# Substitutions in a minibinder against a Francisellaceae PIN domain-containing protein

The target is a PIN domain-containing protein from Francisellaceae.

Target sequence: MLRKPIILDTCAIAYLFLSDELDTKHQVSDGLLSYIENHGAVILSISFAELECLTRKSYNSLSSLDVNELYSELSKIFEIVDIDTDLWLEAVRLEWDHKDPADRLIVAYAKYYNYPIATSDLKIKSYYSNTII

Starting binder sequence: SRLERVTRFYEFRIRFLRGRLARHQARLAEVIAAGDDDAPEKAKEIRRKISKVEDRIEINKKAFARFLAEQ

A model of the two together, with the target as the first chain:
């Protein structure tokens, strides 16, 4: 039986590993943790680009985060999915008026494999209901 | 195997949180030693982060223990 891992978007990675740096009380649910335990998780490489961008914002305390080190450690645990041309084209072709390229890539990947997405993004949740956070 | 994957996940998560805890503790010591006018406000915020990380470490230890008991 093929496992269907959950795709971690950037906010899910932050909630799992960086919650002390977030000015929020958002937490991952027991349901998400149970899903990762049973089925595993994957991360699209664009999430590390997003994390790097976050380290550059002056109001975030992520400026000390070494994104290369986080990538290296997470790749030992989860599959890191690179973005190829086919995925870009699928993302652009989504019939969805949300413009964010990272969100479109994540949703395109999820739809292709019928994987759930770990996200708190309401725009993703309204377009692709198979979400757990 | 599932046991190996989950073990790596919780062990990494706890190790990462302990590293963050140590960083906050070092930052708190620096703020106190500097003694600037805003040191009390900075120290209060850093102590709040420390408490969050300590809580997350304990939660993860309990979740991992629960998983292992189910095996």
């Amino acid at each position: 039986m093929l496992r269907k891992p959950i795709i971690l978007d950037t906010c899910a990675i932050a909630y799992l590993f960086l919650s002390d740096e977030l000015d929020t009380k958002h937490q991952v649910s027991d349901g998400l943790l149970s899903y990762i335990e049973n089925h595993g998780a994957v991360i699209l490489s664009i999430s590390f680009a997003e994390l790097e961008c976050l380290t550059r914002k002056s109001y975030n305390s992520l400026s000390s985060l070494d994104v290369n080190e986080l990538y290296s450690e997470l790749s030992k645990i989860f599959e890191i999915v690179d973005i190829d041309t086919d995925l870009w084209l699928e993302a652009v072709r989504l019939e969805w008026d949300h413009k964010d390229p990272a969100d479109r890539l994540i949703v395109a990947y999820a739809k292709y494999y019928n994987y759930p997405i770990a996200t708190s993004d309401l725009k993703i949740k309204s377009y692709y209901s198979n979400t757990i956070i | 195997s599932r046991l190996e994957r989950v073990t790596r996940f919780y062990e990494f998560r706890i190790r990462f949180l302990r590293g963050r805890l140590a960083r906050h503790q070092a930052r708190l010591a620096e703020v106190i030693a500097a003694g600037d006018d805003d040191a009390p406000e900075k120290a209060k915020e850093i102590r709040r982060k420390i408490s969050k990380v300590e809580d997350r470490i304990e939660i993860n230890k309990k979740a991992f223990a629960r998983f292992l008991a189910e095996q």

Every structure and binding outcome described here is computed rather than measured.

## Trial 1: F67→N

F67→N, in binder helix 2, weakens predicted binding relative to the starting design. The phenylalanine lies against target E37, whereas the variant cannot be placed reliably on the target. Asparagine is smaller and polar, and may fail to cover the aliphatic part of the glutamate. The starting sequence remains the working design.

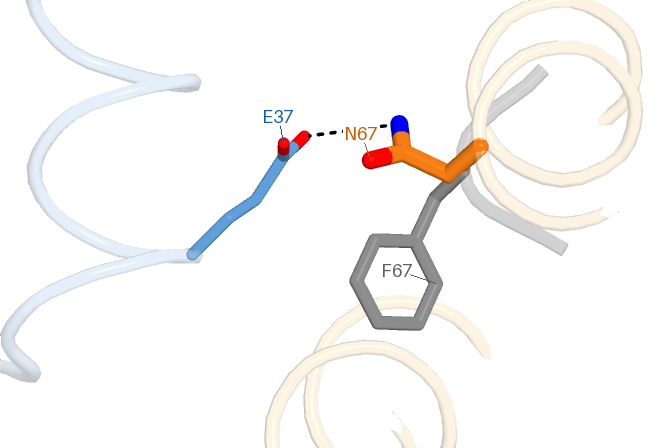
F67→N near target E37, with the old side chain in gray, the new one in orange and target residues in blue. Dashes in these pictures mark polar contacts in a single prediction; some don't hold up in repeat predictions, and the text doesn't count them.

## Trial 2: R5→W + H24→N

With R5→W + H24→N, both in helix 1, predicted binding is weaker. Binder R5 donates a hydrogen bond to the backbone of target E37 but sits near the like charge of target R3, and binder H24 hydrogen-bonds to target D20. The variant's binding mode is uncertain, so the effect cannot be traced to either substitution. The pair is discarded.

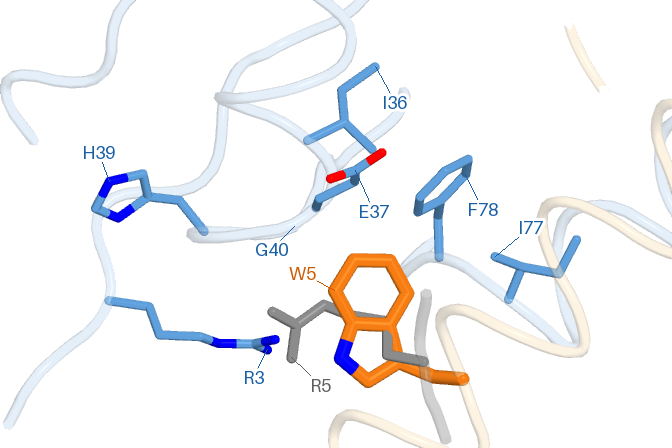
R5→W with target residues including R3, I36, E37, G40 and I77.

## Trial 3: R5→W + H24→R

R5→W + H24→R gives stronger predicted binding. W5 rests against target G40, where the absence of a side chain can accommodate a broad ring, and the positive charge near target R3 is gone. R24 replaces the histidine's hydrogen bond with salt bridges to target D20 and E21. Binder F9 and R20 gain contacts with target F17, although binder K49 loses its salt bridge to target E21.

This variant differs from that of trial 2 only at position 24, so arginine is favored over asparagine there, probably because its length and charge suit the acidic patch. The tryptophan's own contribution is not isolated. Both substitutions enter the working design.

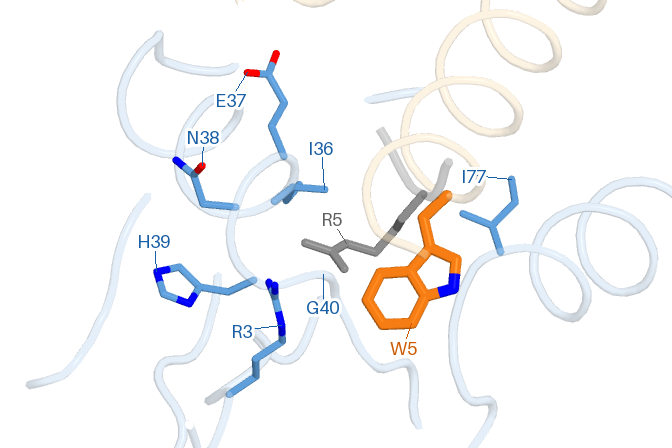
R5→W with target residues including R3, E37, G40 and I77.

## Trial 4: F12→M

Predicted binding strengthens with F12→M in helix 1. The methionine keeps the phenylalanine's contacts with target F17, E73, L74 and I77, giving up L70. Binder W5 gains a hydrogen bond to the backbone of target I77, and binder F9 now reaches that residue's side chain, while binder R56 loses its hydrogen bond to target Q27. A flexible nonpolar side chain may let the helix settle more closely into this largely hydrophobic surface. M12 is retained.

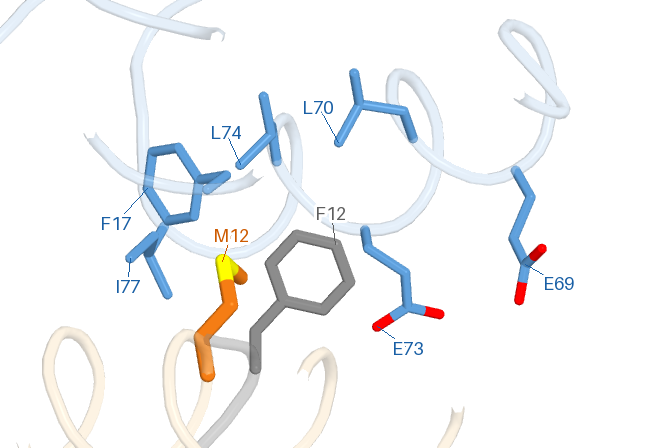
F12→M among target F17, L70, E73, L74 and I77.

## Trial 5: R20→I

R20→I, in helix 1, makes predicted binding much weaker. The arginine forms a salt bridge with target D20, hydrogen-bonds to the backbone of target F17 and runs alongside target L18 and E21. No dependable complex emerges for the variant. Isoleucine can supply neither polar interaction, which likely accounts for the loss, and R20 stays.

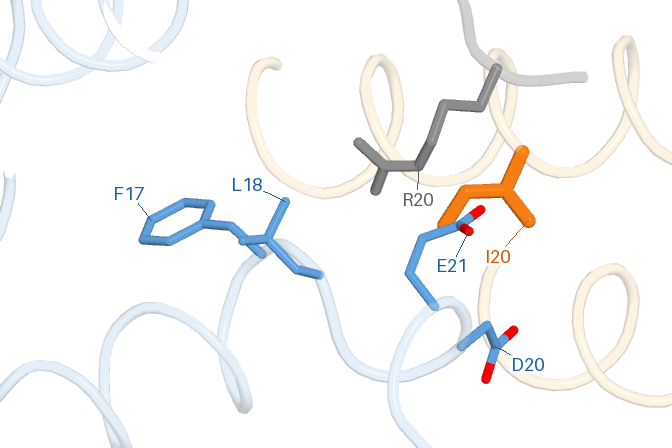
R20→I beside target F17, L18, D20 and E21.

## Trial 6: V53→E

V53→E, in helix 2, also leads to much weaker predicted binding. The valine sits against target D20, and the variant has no well-defined position on the target. A glutamate here would bring a negative charge up to that aspartate, so repulsion is a plausible cause. The working design keeps V53.

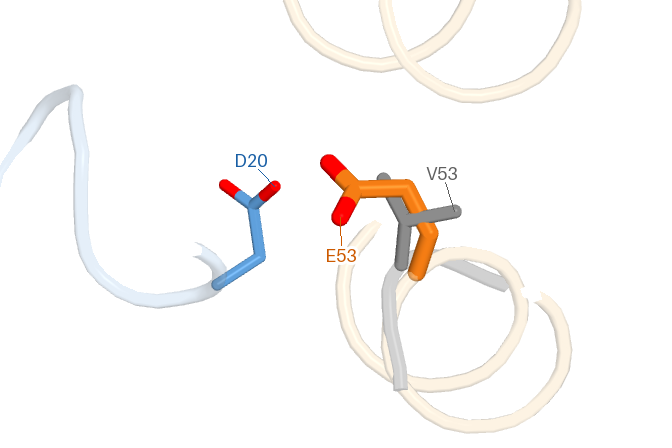
V53→E near target D20, with the variant superimposed on the earlier design's pose.

## Trial 7: R8→E + E70→R

For R8→E + E70→R, predicted binding is stronger. In helix 1, E8 preserves the contact with target I77 but loses the arginine's hydrogen bond to the backbone of target K76. In helix 2, where E70 has no persistent partner, R70 forms a salt bridge with target E37. Binder W5 also comes against target I77. Both charge reversals look complementary to their surroundings, though neither can be credited alone. They are carried forward together.

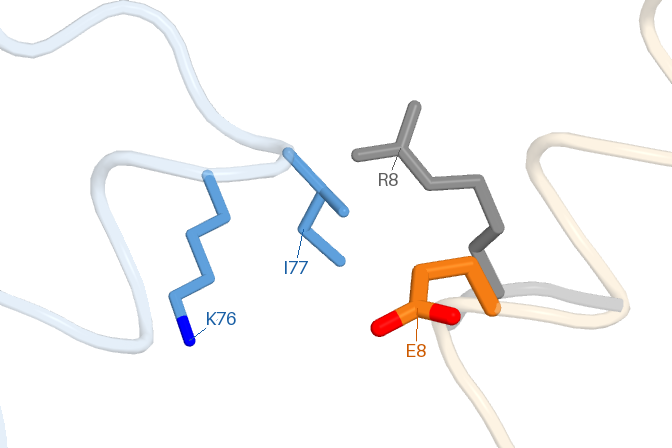
R8→E next to target K76 and I77.

## Trial 8: R2→Y + V53→I

Predicted binding becomes much weaker with R2→Y + V53→I. In helix 1, Y2 keeps the arginine's hydrogen bond to target N38 and adds contacts with target E37. I53 touches target D20 as the valine does, but binder R24 and R56 both lose their hold on that aspartate. The larger isoleucine may crowd the site, although a cost from the tyrosine cannot be excluded. Neither substitution is kept.

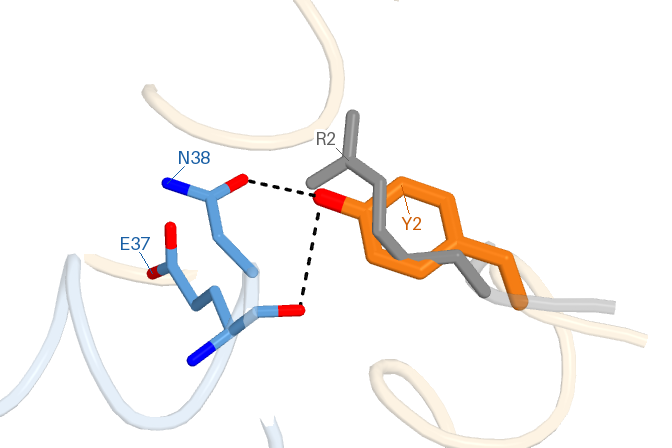
R2→Y beside target E37 and N38.

## Trial 9: R15→K + L17→I

R15→K + L17→I, both conservative changes in helix 1, greatly weakens predicted binding. K15 maintains the salt bridge to target E73 but lies near the positive charge of target K76. I17 only grazes target D20, which the leucine contacts more fully. Binder R20 also loses its contacts with target F17 and L18, and binder R24 its salt bridge to target D20. Repulsion, altered packing or both may be responsible, and the pair is dropped.

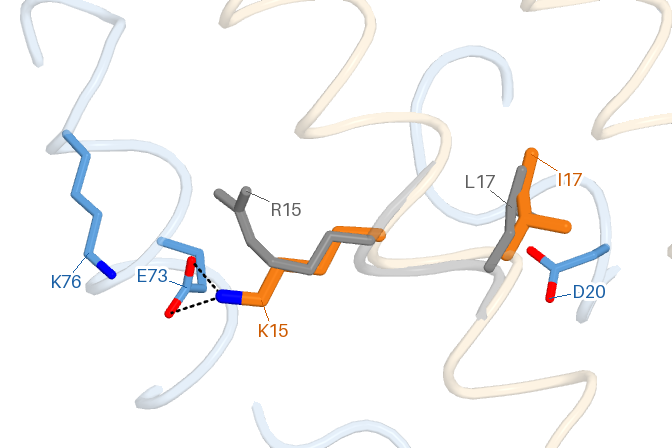
R15→K + L17→I with target D20, E73 and K76.

## Trial 10: F67→K

With F67→K, predicted binding is much weaker. The lysine still lies along target E37 and even adds a salt bridge to it. However, binder W5 trades its contact with target G40 for one with E37, binder F9 leaves target I36, and binder Y10 no longer rests against target E37. Together with trial 1, this suggests that the ring supports the surrounding packing in a way that polar side chains do not. F67 remains.

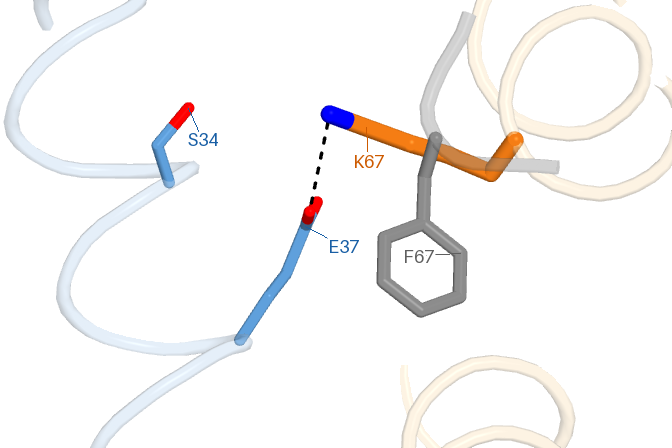
F67→K near target S34 and E37.

## Trial 11: F9→L + R56→P

F9→L + R56→P yields much weaker predicted binding. In helix 1, the smaller L9 keeps target F17, I77 and F78 but no longer reaches L33 or I36. In helix 2, P56 lacks the arginine's hydrogen bond to target S19 and its contact with target D20, and proline can also distort a helix. New salt bridges from binder R48 and K52 to target D23 do not compensate. Either substitution could explain the result, and the working design is unchanged.

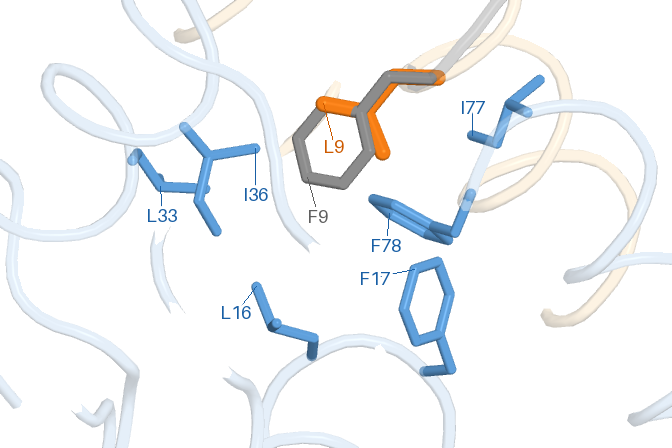
F9→L among target F17, L33, I36, I77 and F78.

## Trial 12: F16→H + F67→R

Predicted binding is again much weaker for F16→H + F67→R. In helix 1, the more polar H16 stays against target L70 and E73 but loses target F17. R67 forms salt bridges with target D30 and E37, while binder Y10 and R70 lose their interactions with target E37. The new arginine may be displacing existing partners, though its effect cannot be separated from that of the histidine. Both phenylalanines are kept.

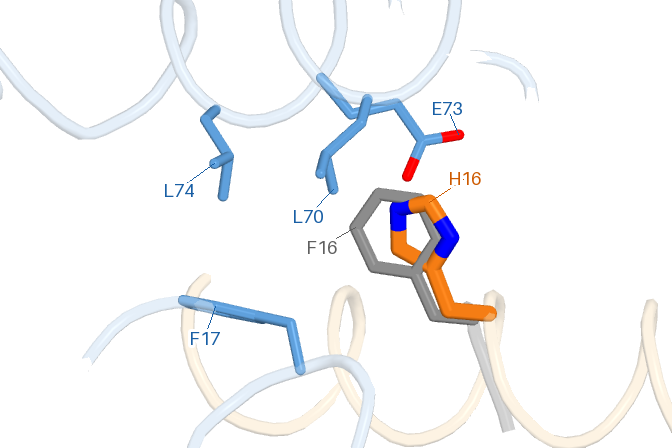
F16→H with target F17, L70, E73 and L74.

## Trial 13: I59→L + R70→H

I59→L + R70→H, both in helix 2, leaves predicted binding about the same. Binder residue 59 only brushes target Q27 in either form. H70 makes no lasting contact, so the salt bridge to target E37 disappears. That bridge therefore seems dispensable, unless the leucine offsets its loss. The working design retains I59 and R70.

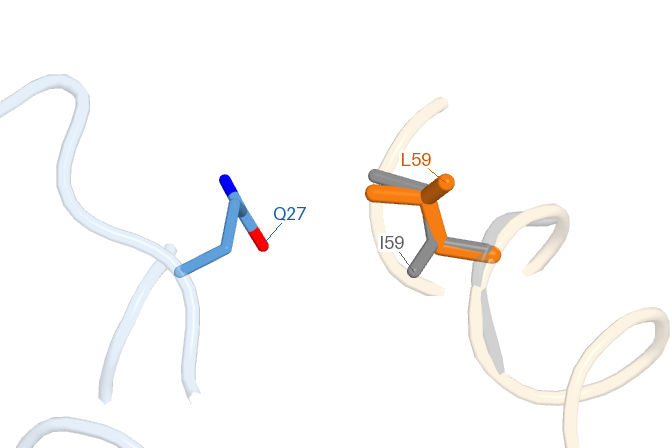
I59→L near target Q27.

## Trial 14: V6→Y + K52→S

V6→Y + K52→S sharply weakens predicted binding. V6, in helix 1, sits against target E37, while K52, in helix 2, lies along target D20 and hydrogen-bonds to the backbone of target L22. The variant's placement is too uncertain to assign contacts. Tyrosine may be too bulky, or serine too short to reach the target loop. Neither is adopted.

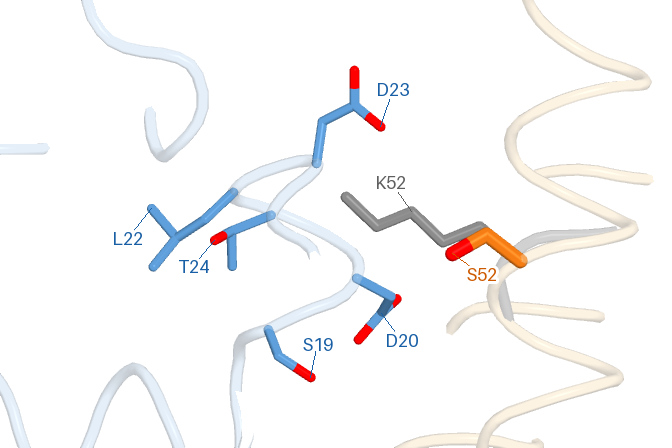
K52→S beside target S19, D20, L22, D23 and T24.

## Trial 15: N60→Y

N60→Y, in helix 2, produces stronger predicted binding. The asparagine has no stable target contact, whereas the tyrosine lies against target L16 and hydrogen-bonds to target S19 and to the backbone of target Y15 and L16. Its ring appears to span the gap and deliver a hydroxyl to these polar groups. The gain comes despite the loss of the salt bridge between binder R15 and target E73. Y60 joins the working design.

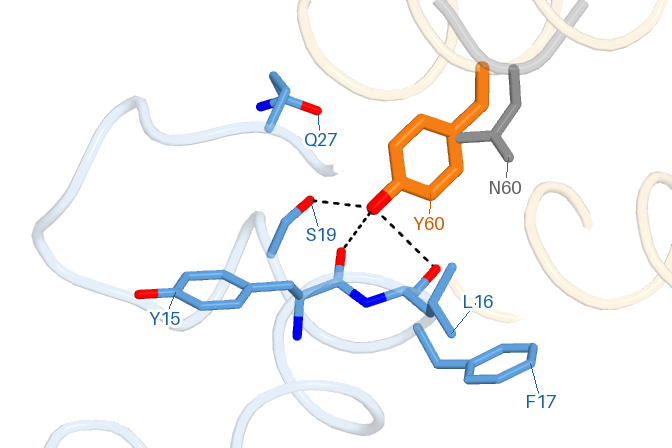
N60→Y with target Y15, L16, F17, S19 and Q27.

## Trial 16: F16→N

Predicted binding is much weaker with F16→N. The asparagine hydrogen-bonds to target E73 but gives up the ring's contacts with target F17, L70 and L74. Binder M12 also loses target F17 and L74, and binder F9 loses target I36. As the histidine variant also hints, this position seems to need a large nonpolar side chain, which may help seat its neighbors. F16 stays.

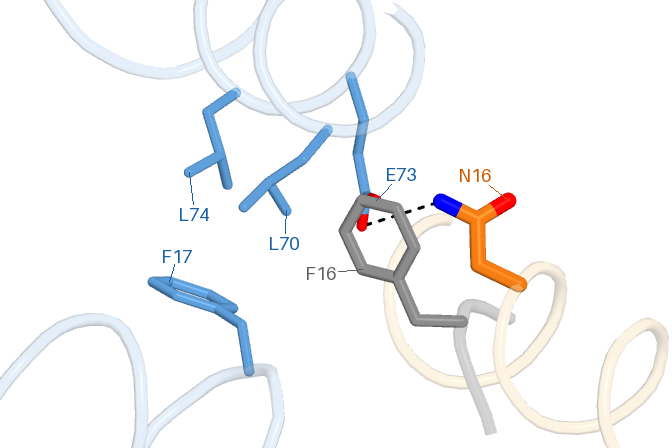
F16→N among target F17, L70, E73 and L74.

## Trial 17: R13→A + R56→Q

After R13→A + R56→Q, predicted binding is essentially unchanged. In helix 1, A13 still touches target F17 but loses the hydrogen bond to the backbone of target L16. Q56 keeps the hydrogen bond to target S19 while releasing target D20 and T24. The binder shifts on the target, restoring the salt bridge from binder R15 to target E73 and bringing binder F16 against target L18. These gains may balance the losses. The pair is not carried forward.

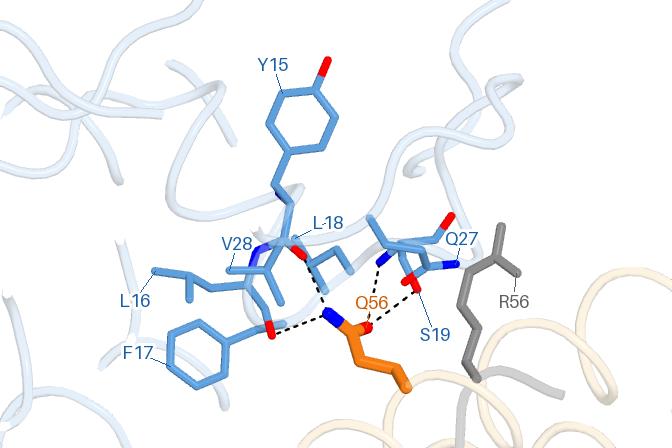
R56→Q with target residues including L16, F17, S19 and Q27.

## Final design

The best design is that of trial 15, carrying R5→W + R8→E + F12→M + H24→R + N60→Y + E70→R. Its interface is modelled with confidence, and its predicted binding is much stronger than that of the starting design.

Final binder sequence: SRLEWVTEFYEMRIRFLRGRLARRQARLAEVIAAGDDDAPEKAKEIRRKISKVEDRIEIYKKAFARFLARQ

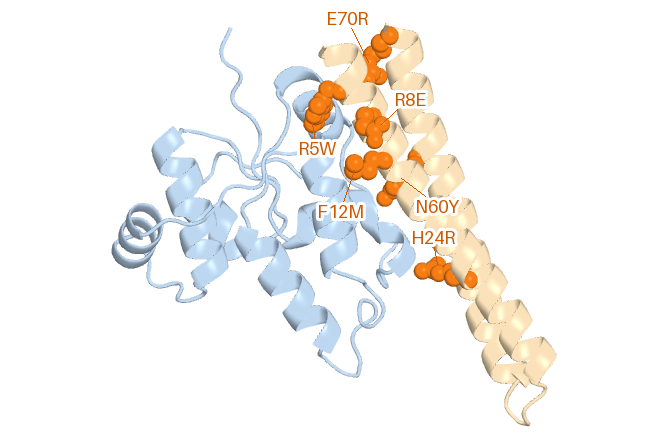
The final complex, with the target in pale blue, the binder in pale orange and side chains that differ from the start as orange spheres.

## What the target wants from a binder

The predictions favor a nonpolar face on helix 1, where binder W5, F9, M12 and F16 together cover target F17, L33, I36, L70, L74, I77 and F78. Flexible methionine is preferred to phenylalanine at position 12, and a nonpolar ring at 16. At the acidic target residues D20 and E21, they favor arginines at binder positions 20 and 24, with L17, K52 and a compact, uncharged V53 around them. Tyrosine at 60 supplies both packing and hydrogen bonds near target L16 and S19, and phenylalanine at 67 suits target E37. The arginines at binder positions 13, 56 and 70 appear more replaceable, although each is changed only alongside another substitution.

The predictions disfavor an acidic side chain facing target D20, a nonpolar replacement for binder R20, and polar residues at binder positions 16 or 67, even when these add a hydrogen bond or salt bridge.